Reading an antibody interface, one mutation at a time

The surface that this antibody covers is a patch of neighbouring strands and loops with a mixed character. Small and greasy side chains (alanine, isoleucine, leucine, valine) form its middle, and charged ones, both arginines and acids, are scattered around and between them. A good partner has to fill the greasy part and answer each charge with its opposite. The target is a sporulation protein from the bacterium Butyricicoccus, and the chain used here may be only one domain of it.

Target sequence: MGDPTVELDGNRSVVITGRCAITLYSETEMRVRCGGLTVRVSGDGLELRTLDEAELSIVGLIAEVGFLTGEG

The binder is an antibody Fv, a heavy-chain and a light-chain variable domain. Residues are numbered straight along each chain as shown, not by an antibody scheme.

Starting antibody: VH: EVQLQESGPSLVKPSQTLSLTCSVTGDSSDFTFDNWIRKFPGNKLEYMGYIQNGIIIVYNPSLKSRISITRDTSKNQYYLQLNSVTTEDTATYYCARYDVDTGTKYWGQGTTLTVSS VL: DVLMTQTPLSLPVSLGDQASISCRSSQSLLDERDNNRLEWYLQKPGQSPKLLIYKVSNRASGVPDRFSGSGSGTDFTLKISRVEAEDLGVYYCFQKLYRSRTFGAGTKLELK

In silico complex, binder last:
């Protein structure tokens, strides 16, 4: 399996592709584990739209997308 | 090898609560989609819902008032409760797990549950 | 809720026939990335359902090329170019748009 991809549509939508799992879920912050990489999305009114075996998407007002690279 | 097995009663009376357990052996990761699906007489399938990592729970809207899916990670088990059953809930119930780390989907053999007085 | 209407419910065939199964959804299955989130499954007697086709037309690993899927929006078709004995069983379309999941009622492919 290759690395996940992260694709933004402005600051209103992010799609993360790959085998990923939600590890934190709220309207202001979500964290998504994809293999050894965790993607952190922060903002306001965040909502999980797509969630399946190959991808997920988060919609809302996105303030920051970052990567958490240590074990938490 | 990872294996899933459904367990619970084979007969439940109307108005009672149906409770089933999916036991997973041969352990995969903790990062999974854990699903319940049922098959009615006449071969109709219904997707009931899933729990992902104990964090995200999604239910079929037609069942949302009666269904609960939960997980005990330490026992490697997850559970289905369906309240206020009627004879229309008679079905074969399947558990299925998708392991996020390996990309593998596993199914149980199914357990038949009859709702009858 | 997304309703899935599958026709026919029973499809008697002779081996070697072409078979065609239709699935119609109550709303478009097209997501924001222009993927139609429609899958096809086969359940053989005594087995769990197995994925045949994902995203309308992509064959899952190990699925023979006599299986093909087509369609978009609300109308989808599964075709089997030459039915073999191993293809008998119940076929289901399945939508997975966003977080919604719905099976069609099933089509039993059986010998005449």
């Amino acid at each position: 399996m290759g690395d996940p991809t992260v694709e933004l549509d402005g600051n209103r939508s992010v799609v993360i592709t790959g085998r990923c799992a939600i590890t934190l879920y709220s309207e202001t912050e979500m964290r998504v584990r994809c293999g050894g990489l965790t993607v952190r999305v922060s903002g306001d009114g965040l909502e999980l739209r797509t969630l399946d075996e190959a991808e997920l998407s988060i919609v809302g007002l996105i303030a920051e997308v970052g990567f958490l690279t240590g074990e938490g | 090898e990872v294996q899933l097995q459904e367990s619970g009663p084979s007969l439940v009376k109307p108005s009672q609560t149906l409770s089933l357990t999916c036991s997973v052996t041969g352990d995969s990761s903790d990062f999974t989609f854990d699903n319940w699906i049922r098959k009615f007489p006449g071969n109709k399938l219904e997707y009931m819902g899933y729990i992902q990592n104990g964090i995200i729970i999604v239910y079929n809207p037609s069942l949302k008032s009666r269904i609960s899916i939960t997980r005990d990670t330490s026992k490697n088990q997850y559970y289905l409760q369906l309240n206020s059953v009627t004879t229309e809930d008679t079905a074969t119930y399947y558990c299925a797990r998708y392991d996020v780390d390996t990309g593998t989907k596993y199914w149980g053999q199914g357990t038949t549950l009859t709702v009858s007085s | 809720d997304v309703l899935m209407t599958q026709t026919p419910l029973s499809l008697p065939v002779s081996l070697g026939d072409q078979a065609s199964i239709s699935c119609r959804s109550s709303q478009s299955l097209l997501d924001e990335r222009d993927n139609n989130r429609l899958e096809w499954y086969l359940q053989k007697p005594g087995q769990s359902p197995k994925l045949l086709i994902y995203k309308v037309s992509n064959r899952a690993s190990g699925v023979p090329d006599r299986f093909s899927g087509s369609g978009s929006g609300t109308d989808f078709t599964l075709k089997i170019s030459r039915v073999e004995a191993e293809d008998l069983g119940v076929y289901y379309c399945f939508q997975k748009l966003y977080r919604s999941r719905t099976f069609g009622a099933g089509t039993k492919l059986e010998l005449k």

Every structure and every verdict on binding below comes from computation; nothing has been measured in a laboratory. Each mutant is compared with the template, the best design so far, and replaces it only if it is predicted to bind better. Try to guess each answer before reading it.

How would heavy-chain Phe31 to Leu, made together with light-chain Asp31 to Asn, change the interaction with the target?
Prediction: It would weaken it. In the first heavy-chain loop, Leu31 still packs on target Ala21 and Arg33, as Phe31 does. In the first light-chain loop, Asp31 sits near target Glu55, acid beside acid, while Asn31 hydrogen-bonds to it. However, light-chain Arg37 loses its salt bridge with Glu55, which may be part of the cost. The two mutations can't be separated here, and the template stays.

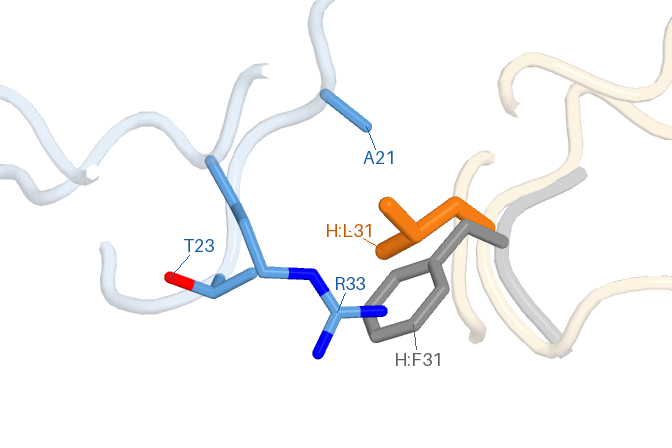
Heavy-chain Phe31 to Leu, with the old side chain in gray, the new one in orange and target Ala21, Thr23 and Arg33 in blue. Throughout, dashed lines are the polar contacts of just the one model drawn; the description keeps to bonds found in a majority of the models.

Would you kindly tell me whether the light-chain Arg37 to Lys variant is a gain or a loss for binding, in your view?
Prediction: Seemingly neither; a wash. Arg37, in the first light-chain loop, forms salt bridges with target Asp52 and Glu55, and Lys37 forms the same two. Both side chains are long and positive, which probably explains the tie. The template is unchanged.

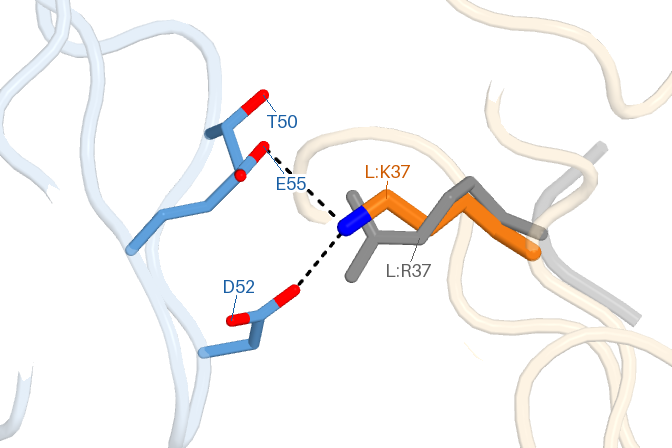
Light-chain Arg37 to Lys, with target Thr50, Asp52 and Glu55.

Briefly: heavy-chain Gln52 to Asn and binding?
Prediction: No effect. That is a little surprising. In the second heavy-chain loop, the Gln52 side chain packs on target Ala21 and hydrogen-bonds to the backbone of Ile22. The shorter Asn52 gives up both and packs on Leu51 instead. Light-chain Arg99 also trades a hydrogen bond to the backbone of Leu48 for packing on Leu51. Perhaps the new contacts offset the lost ones. The template stays.

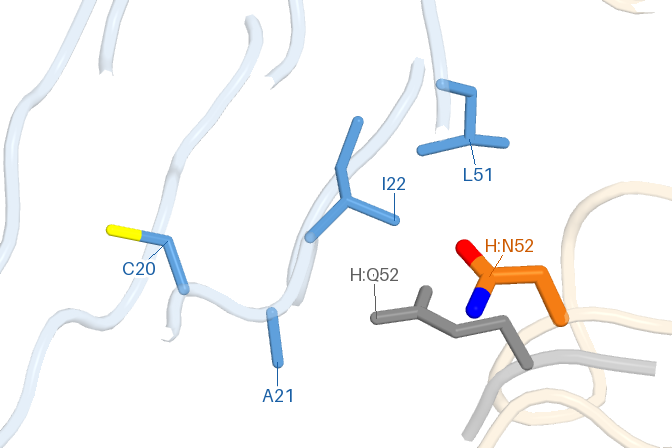
Heavy-chain Gln52 to Asn, with target Cys20, Ala21, Ile22 and Leu51.

How would light-chain Lys96 to Arg change the interaction with the target?
Prediction: It would weaken it. Lys96, in the third light-chain loop, packs on target Asp52 and forms a salt bridge with Glu53. Arg96 keeps the bridge but loses the packing. Since the charge is the same, the poorer fit of the bulkier Arg is the likelier reason. The template stays.

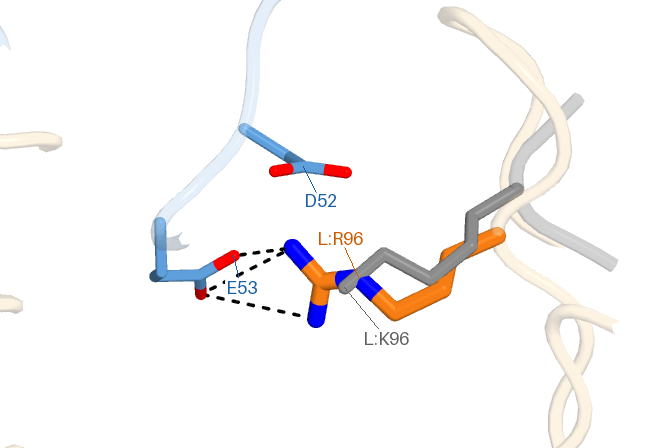
Light-chain Lys96 to Arg, with target Asp52 and Glu53.

Would you kindly tell me whether the light-chain Asp31 to Ser plus light-chain Arg37 to Lys variant is a gain or a loss for binding, in your view?
Prediction: Seemingly a gain. Lys37 again keeps both salt bridges, with target Asp52 and Glu55. Ser31 makes only glancing contact with Glu55, but it takes away the negative charge that Asp31 holds near that acid. Neighbouring light-chain Glu32 now packs on Val15 and hydrogen-bonds to Thr50, though it also comes close to Glu55. Lys37 alone is neutral, so Ser31 is the likelier source of the gain, unless the pair works together. Both mutations enter the template.

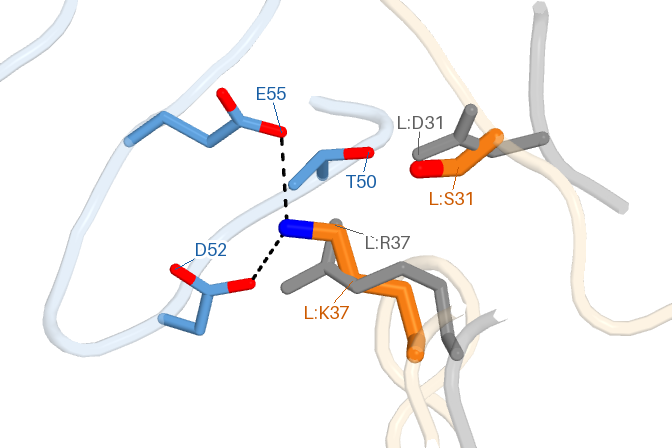
Light-chain Asp31 to Ser and Arg37 to Lys, with target Thr50, Asp52 and Glu55.

Briefly: heavy-chain Ile56 to Met with heavy-chain Tyr98 to Arg, and binding?
Prediction: Impairs it. Met56, in the second heavy-chain loop, keeps all the packing of Ile56, on target Ile22, Tyr25, Leu48 and Leu51. Arg98, in the third, still packs on Glu53 as Tyr98 does. The losses lie nearby: heavy-chain Lys105 drops its salt bridge with Glu53, and heavy-chain Ile55 its packing on Ile22. A second positive side chain beside Glu53 may disturb the Lys105 bridge, but the share of each mutation is unknown. The template stays.

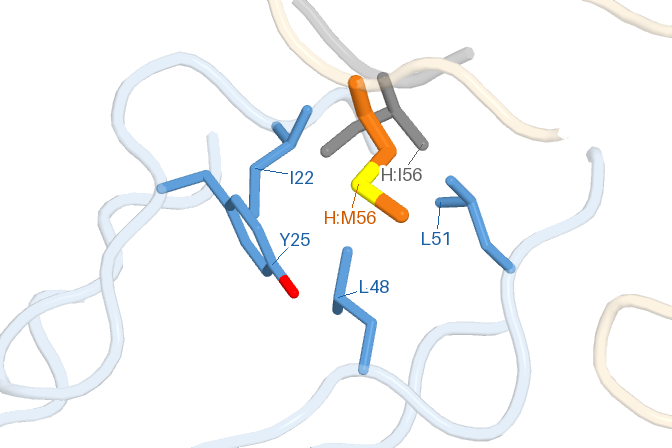
Heavy-chain Ile56 to Met, with target Ile22, Tyr25, Leu48 and Leu51.

How would heavy-chain Phe31 to Leu, paired with light-chain Arg101 to Gln, change the interaction with the target?
Prediction: It would weaken it. Leu31 holds on to target Arg33 but loses Ala21. In the third light-chain loop, the Arg101 side chain hydrogen-bonds to the backbone of target Leu51, and Gln101 has no lasting contact at all. Light-chain Glu32 also lets go of Val15 and Thr50. The shorter, uncharged Gln probably can't replace Arg here, though the Leu mutation may share the blame. The template stays.

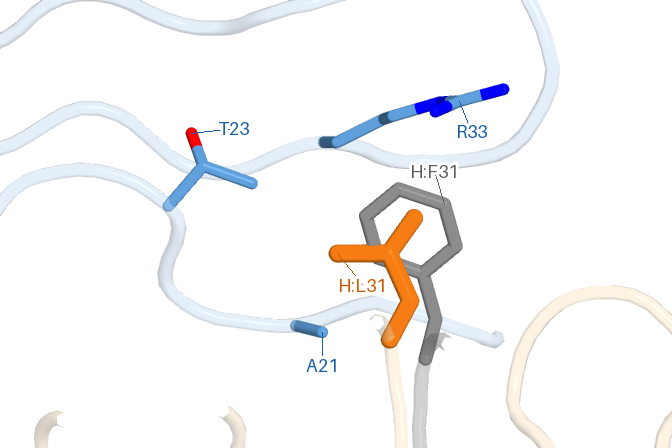
Heavy-chain Phe31 to Leu, with target Ala21, Thr23 and Arg33.

Would you kindly tell me whether the heavy-chain Phe31 to Asp variant is a gain or a loss for binding, in your view?
Prediction: Seemingly a gain. Phe31 packs on target Ala21 and Arg33. Asp31 still packs on Ala21 and meets Arg33 with a salt bridge, an acid answering a base. There is a price, as heavy-chain Asp101 gives up its own bridge with target Arg33, and light-chain Arg33 its bridge with Glu55. The opposite charge at position 31 is the likely reason for the net gain. Asp31 joins the template.

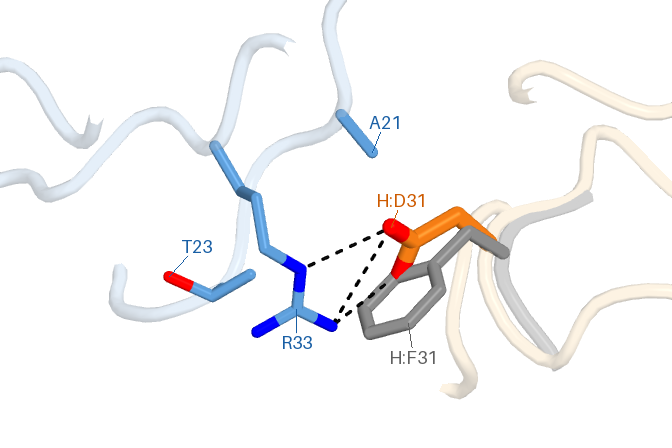
Heavy-chain Phe31 to Asp, with target Ala21, Thr23 and Arg33.

Briefly: heavy-chain Asp31 to Ala with heavy-chain Ile56 to Ser, and binding?
Prediction: Impairs it, and by a wide margin. Ala31 loses the salt bridge with target Arg33 and only grazes that residue and Ala21. Ser56 likewise just skims Tyr25, Leu48 and Leu51, where Ile56 packs firmly on them and on Ile22. Heavy-chain Asp101 regains a bridge with Arg33, evidently not enough. Lost charge and lost greasy bulk both plausibly count, in unknown proportion. The template stays.

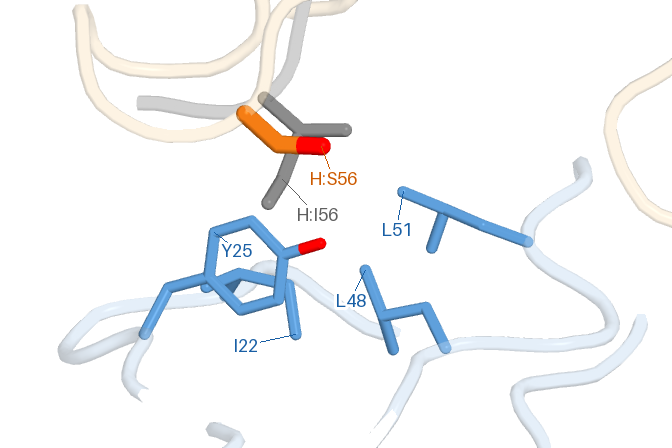
Heavy-chain Ile56 to Ser, with target Ile22, Tyr25, Leu48 and Leu51.

How would heavy-chain Val100 to Ala change the interaction with the target?
Prediction: It would weaken it, severely. Val100 lies in the third heavy-chain loop. Its backbone hydrogen-bonds to target Arg19, while its side chain packs on Arg19, Cys20 and Ala21. Ala100 loses that bond and merely brushes Arg19 and Cys20. The backbone of heavy-chain Thr102 picks up a bond to Arg19 instead. Ala is probably too small to fill the space. The template stays.

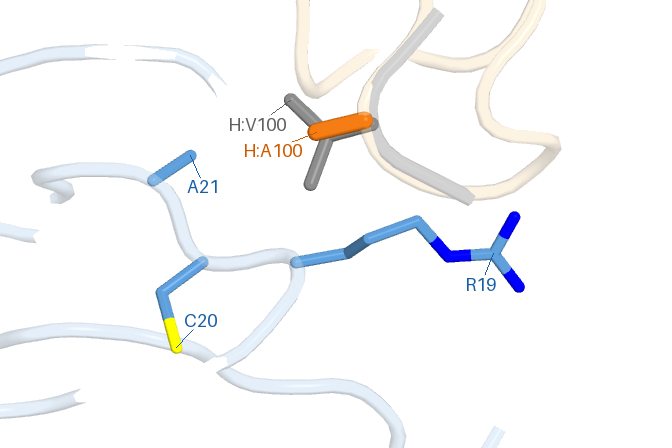
Heavy-chain Val100 to Ala, with target Arg19, Cys20 and Ala21.

Would you kindly tell me whether the heavy-chain Val100 to Met plus light-chain Lys96 to Asn variant is a gain or a loss for binding, in your view?
Prediction: Seemingly a loss, and a large one. Met100 keeps every contact of Val100, including the backbone bond to target Arg19. Asn96 loses the packing on Asp52 and has a hydrogen bond to Glu53 in place of a salt bridge. Light-chain Arg101 now bridges to Glu53, but heavy-chain Lys105 no longer does. The missing positive charge at light-chain position 96 is a plausible cause, though Met100 isn't cleared. The template stays.

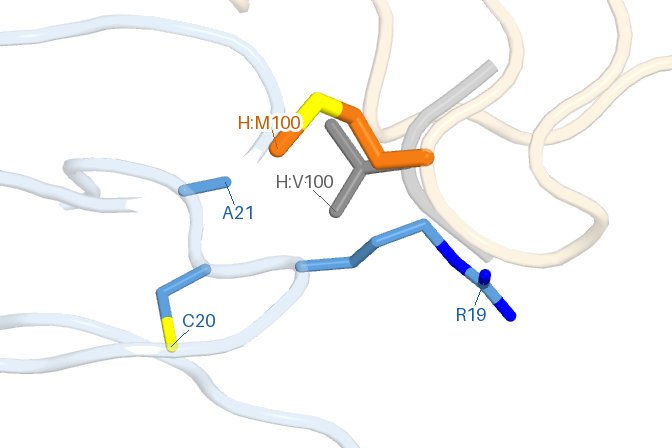
Heavy-chain Val100 to Met, with target Arg19, Cys20 and Ala21.

Briefly: heavy-chain Ile56 to Trp with light-chain Lys37 to Tyr, and binding?
Prediction: Impairs it, heavily. Trp56 packs on target Tyr25 and Leu48 but loses Ile22 and Leu51, both of which Ile56 reaches. Tyr37 packs on Asp52 and hydrogen-bonds to Glu55, yet it has no positive charge, so both salt bridges of Lys37 disappear. Between two acids, that missing charge probably hurts, and the oversized Trp may add to the harm. The template stays.

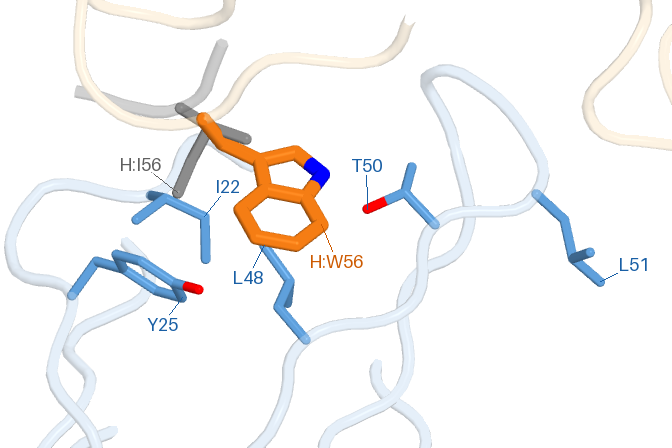
Heavy-chain Ile56 to Trp, with target Ile22, Tyr25, Leu48, Thr50 and Leu51.

How would heavy-chain Gln52 to Asn, this time with light-chain Asp34 to Gly, change the interaction with the target?
Prediction: It would weaken it, by a lot. Gln52 packs on target Ala21 and Ile22 and hydrogen-bonds to the backbone of Ile22; Asn52 only skims Ile22 and Leu51. Light-chain position 34, in the first loop, has no lasting contact before or after, but nearby light-chain Glu32 loses Val15 and Thr50. Asn52 alone is neutral in the earlier template, so the contacts don't settle whether Gly34, the changed template or the combination is responsible. The template stays.

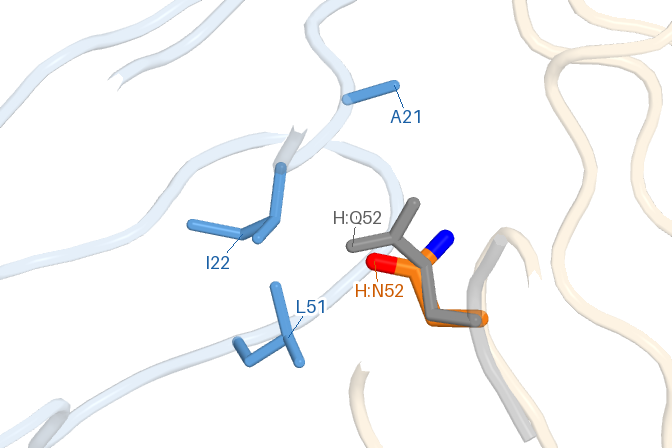
Heavy-chain Gln52 to Asn, with target Ala21, Ile22 and Leu51.

Would you kindly tell me whether the heavy-chain Val100 to Trp plus light-chain Lys55 to Phe variant is a gain or a loss for binding, in your view?
Prediction: Seemingly a loss. Trp100 keeps the contacts of Val100 with target Arg19, Cys20 and Ala21, and its side chain adds a hydrogen bond to the backbone of Cys20. Its neighbours do worse: heavy-chain Phe33 leaves Leu51, and heavy-chain Gln52 leaves Ala21 and Ile22. Lys55, in the second light-chain loop, only grazes Ala54, and Phe55 has no lasting contact. The bulk of Trp may be pushing neighbours away. The template stays.

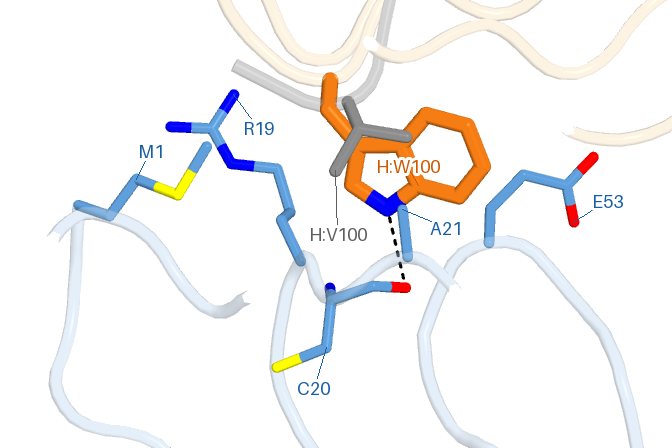
Heavy-chain Val100 to Trp, with target Met1, Arg19, Cys20, Ala21 and Glu53.

Briefly: heavy-chain Gly103 to Trp with light-chain Arg99 to Gln, and binding?
Prediction: Impairs it. In the third heavy-chain loop, Gly103 hardly meets target Arg19, whereas Trp103 packs on it and on Met1. In the third light-chain loop, Arg99 lightly touches Tyr25, Leu48 and Arg49, and the Gln99 side chain hydrogen-bonds to the backbone of Leu48. Both positions seem to gain, but heavy-chain Val100 loses its backbone bond to Arg19 and its packing on Ala21. Crowding by Trp103 could be why. The template stays.

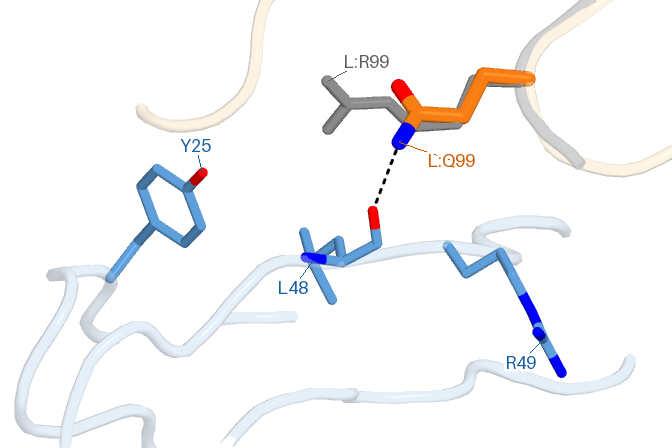
Light-chain Arg99 to Gln, with target Tyr25, Leu48 and Arg49.

How would heavy-chain Phe33 to Leu, together with light-chain Arg33 to Tyr, change the interaction with the target?
Prediction: It would weaken it, drastically. Phe33, in the first heavy-chain loop, packs on target Leu51 and Asp52; Leu33 keeps only Leu51. Light-chain Arg33 has a salt bridge with Glu7, a hydrogen bond to Thr17 and packing on Val15 and Thr17. Tyr33 packs on Val15 and Ser57 and hydrogen-bonds to Ser13, without the bridge. The smaller Leu, lacking an aromatic ring, may fill its site poorly, but the pair can't be untangled here. The template stays.

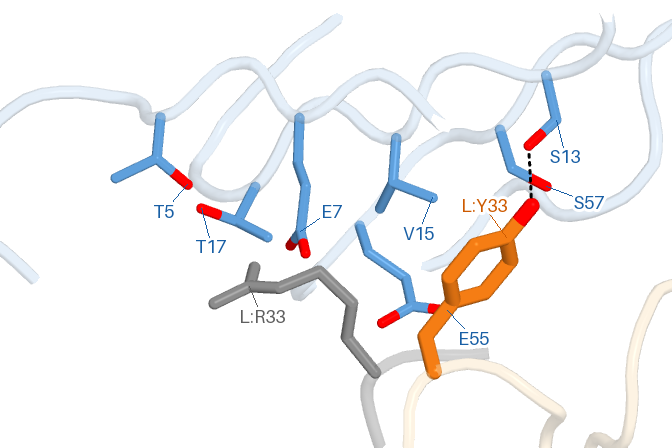
Light-chain Arg33 to Tyr, with target Thr5, Glu7, Ser13, Val15, Thr17, Glu55 and Ser57.

Would you kindly tell me whether the heavy-chain Tyr50 to Trp plus heavy-chain Tyr98 to Phe variant is a gain or a loss for binding, in your view?
Prediction: Seemingly a gain. In the second heavy-chain loop, Trp50 packs on target Leu51 just as Tyr50 does. In the third, Phe98 still packs on Glu53 and adds Arg19. Light-chain Glu32 and Arg99 also gain packing, on Ser57 and Leu48. Larger or greasier aromatic surface may help, but neither mutation is tried alone, so the credit stays shared. Both enter the template.

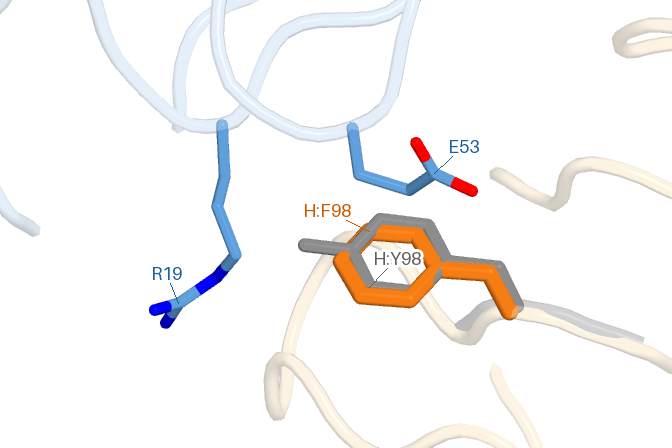
Heavy-chain Tyr98 to Phe, with target Arg19 and Glu53.

Briefly: light-chain Arg33 to Glu and binding?
Prediction: No effect. Arg33 bridges to target Glu7 and packs on Val15. Glu33 loses the bridge and sits near Glu55, a like charge, but it packs on Val15, Thr50 and Glu55 and hydrogen-bonds to Thr50 and Ser57. Light-chain Glu32 meanwhile loses Val15 and Thr50, and also its own closeness to Glu55. Gains and losses seem to cancel. The template stays.

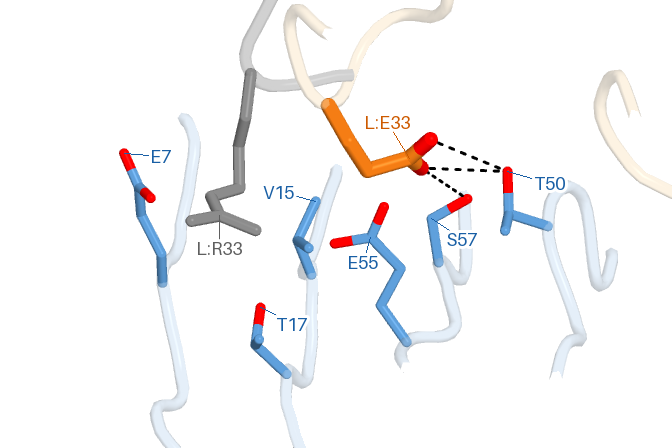
Light-chain Arg33 to Glu, with target Glu7, Val15, Thr17, Thr50, Glu55 and Ser57.

The final template therefore carries heavy-chain Asp31, Trp50 and Phe98 and light-chain Ser31 and Lys37. It is predicted to bind far better than the starting antibody.

Final antibody: VH: EVQLQESGPSLVKPSQTLSLTCSVTGDSSDDTFDNWIRKFPGNKLEYMGWIQNGIIIVYNPSLKSRISITRDTSKNQYYLQLNSVTTEDTATYYCARFDVDTGTKYWGQGTTLTVSS VL: DVLMTQTPLSLPVSLGDQASISCRSSQSLLSERDNNKLEWYLQKPGQSPKLLIYKVSNRASGVPDRFSGSGSGTDFTLKISRVEAEDLGVYYCFQKLYRSRTFGAGTKLELK

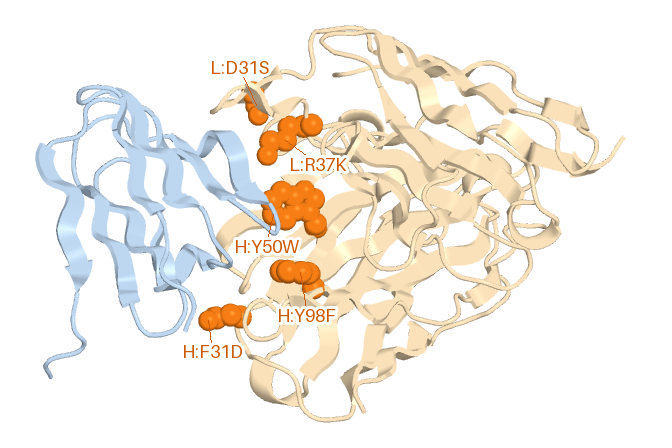
The whole final complex, with the target in pale blue, the binder in pale orange and the side chains that differ from the start as orange spheres.

What does this target want from a binder? The predictions favor a snug, greasy heavy-chain centre. Val100 is the clearest case: Ala alone costs a great deal, and Met and Trp do no better, though each comes with a second mutation. Ile56 looks similar, since Met, Ser and Trp all appear in losing mutants, always in company. Aromatic residues suit heavy-chain positions 33, 50 and 98, with Trp50 and Phe98 favored as a pair. Gln52 is worth keeping, but the evidence is mixed.

Around that centre, the predictions favor matching charges. Heavy-chain position 31 wants an acid to face target Arg33. Light-chain position 37 wants a long positive side chain between Asp52 and Glu55, and Lys and Arg serve equally well. Light-chain position 96 favors Lys in particular, and Arg101 in the same loop also seems worth keeping. At light-chain position 31, small, neutral Ser looks better than an acid near Glu55. Light-chain position 33 tolerates a change from Arg to Glu.

What to avoid, on these predictions, is shrinking the greasy contacts, forcing in bulk that costs neighbours their own contacts, and removing positive charge beside the target's acids. A new contact is no guarantee of a gain: several losing mutants make one while contacts nearby fall away.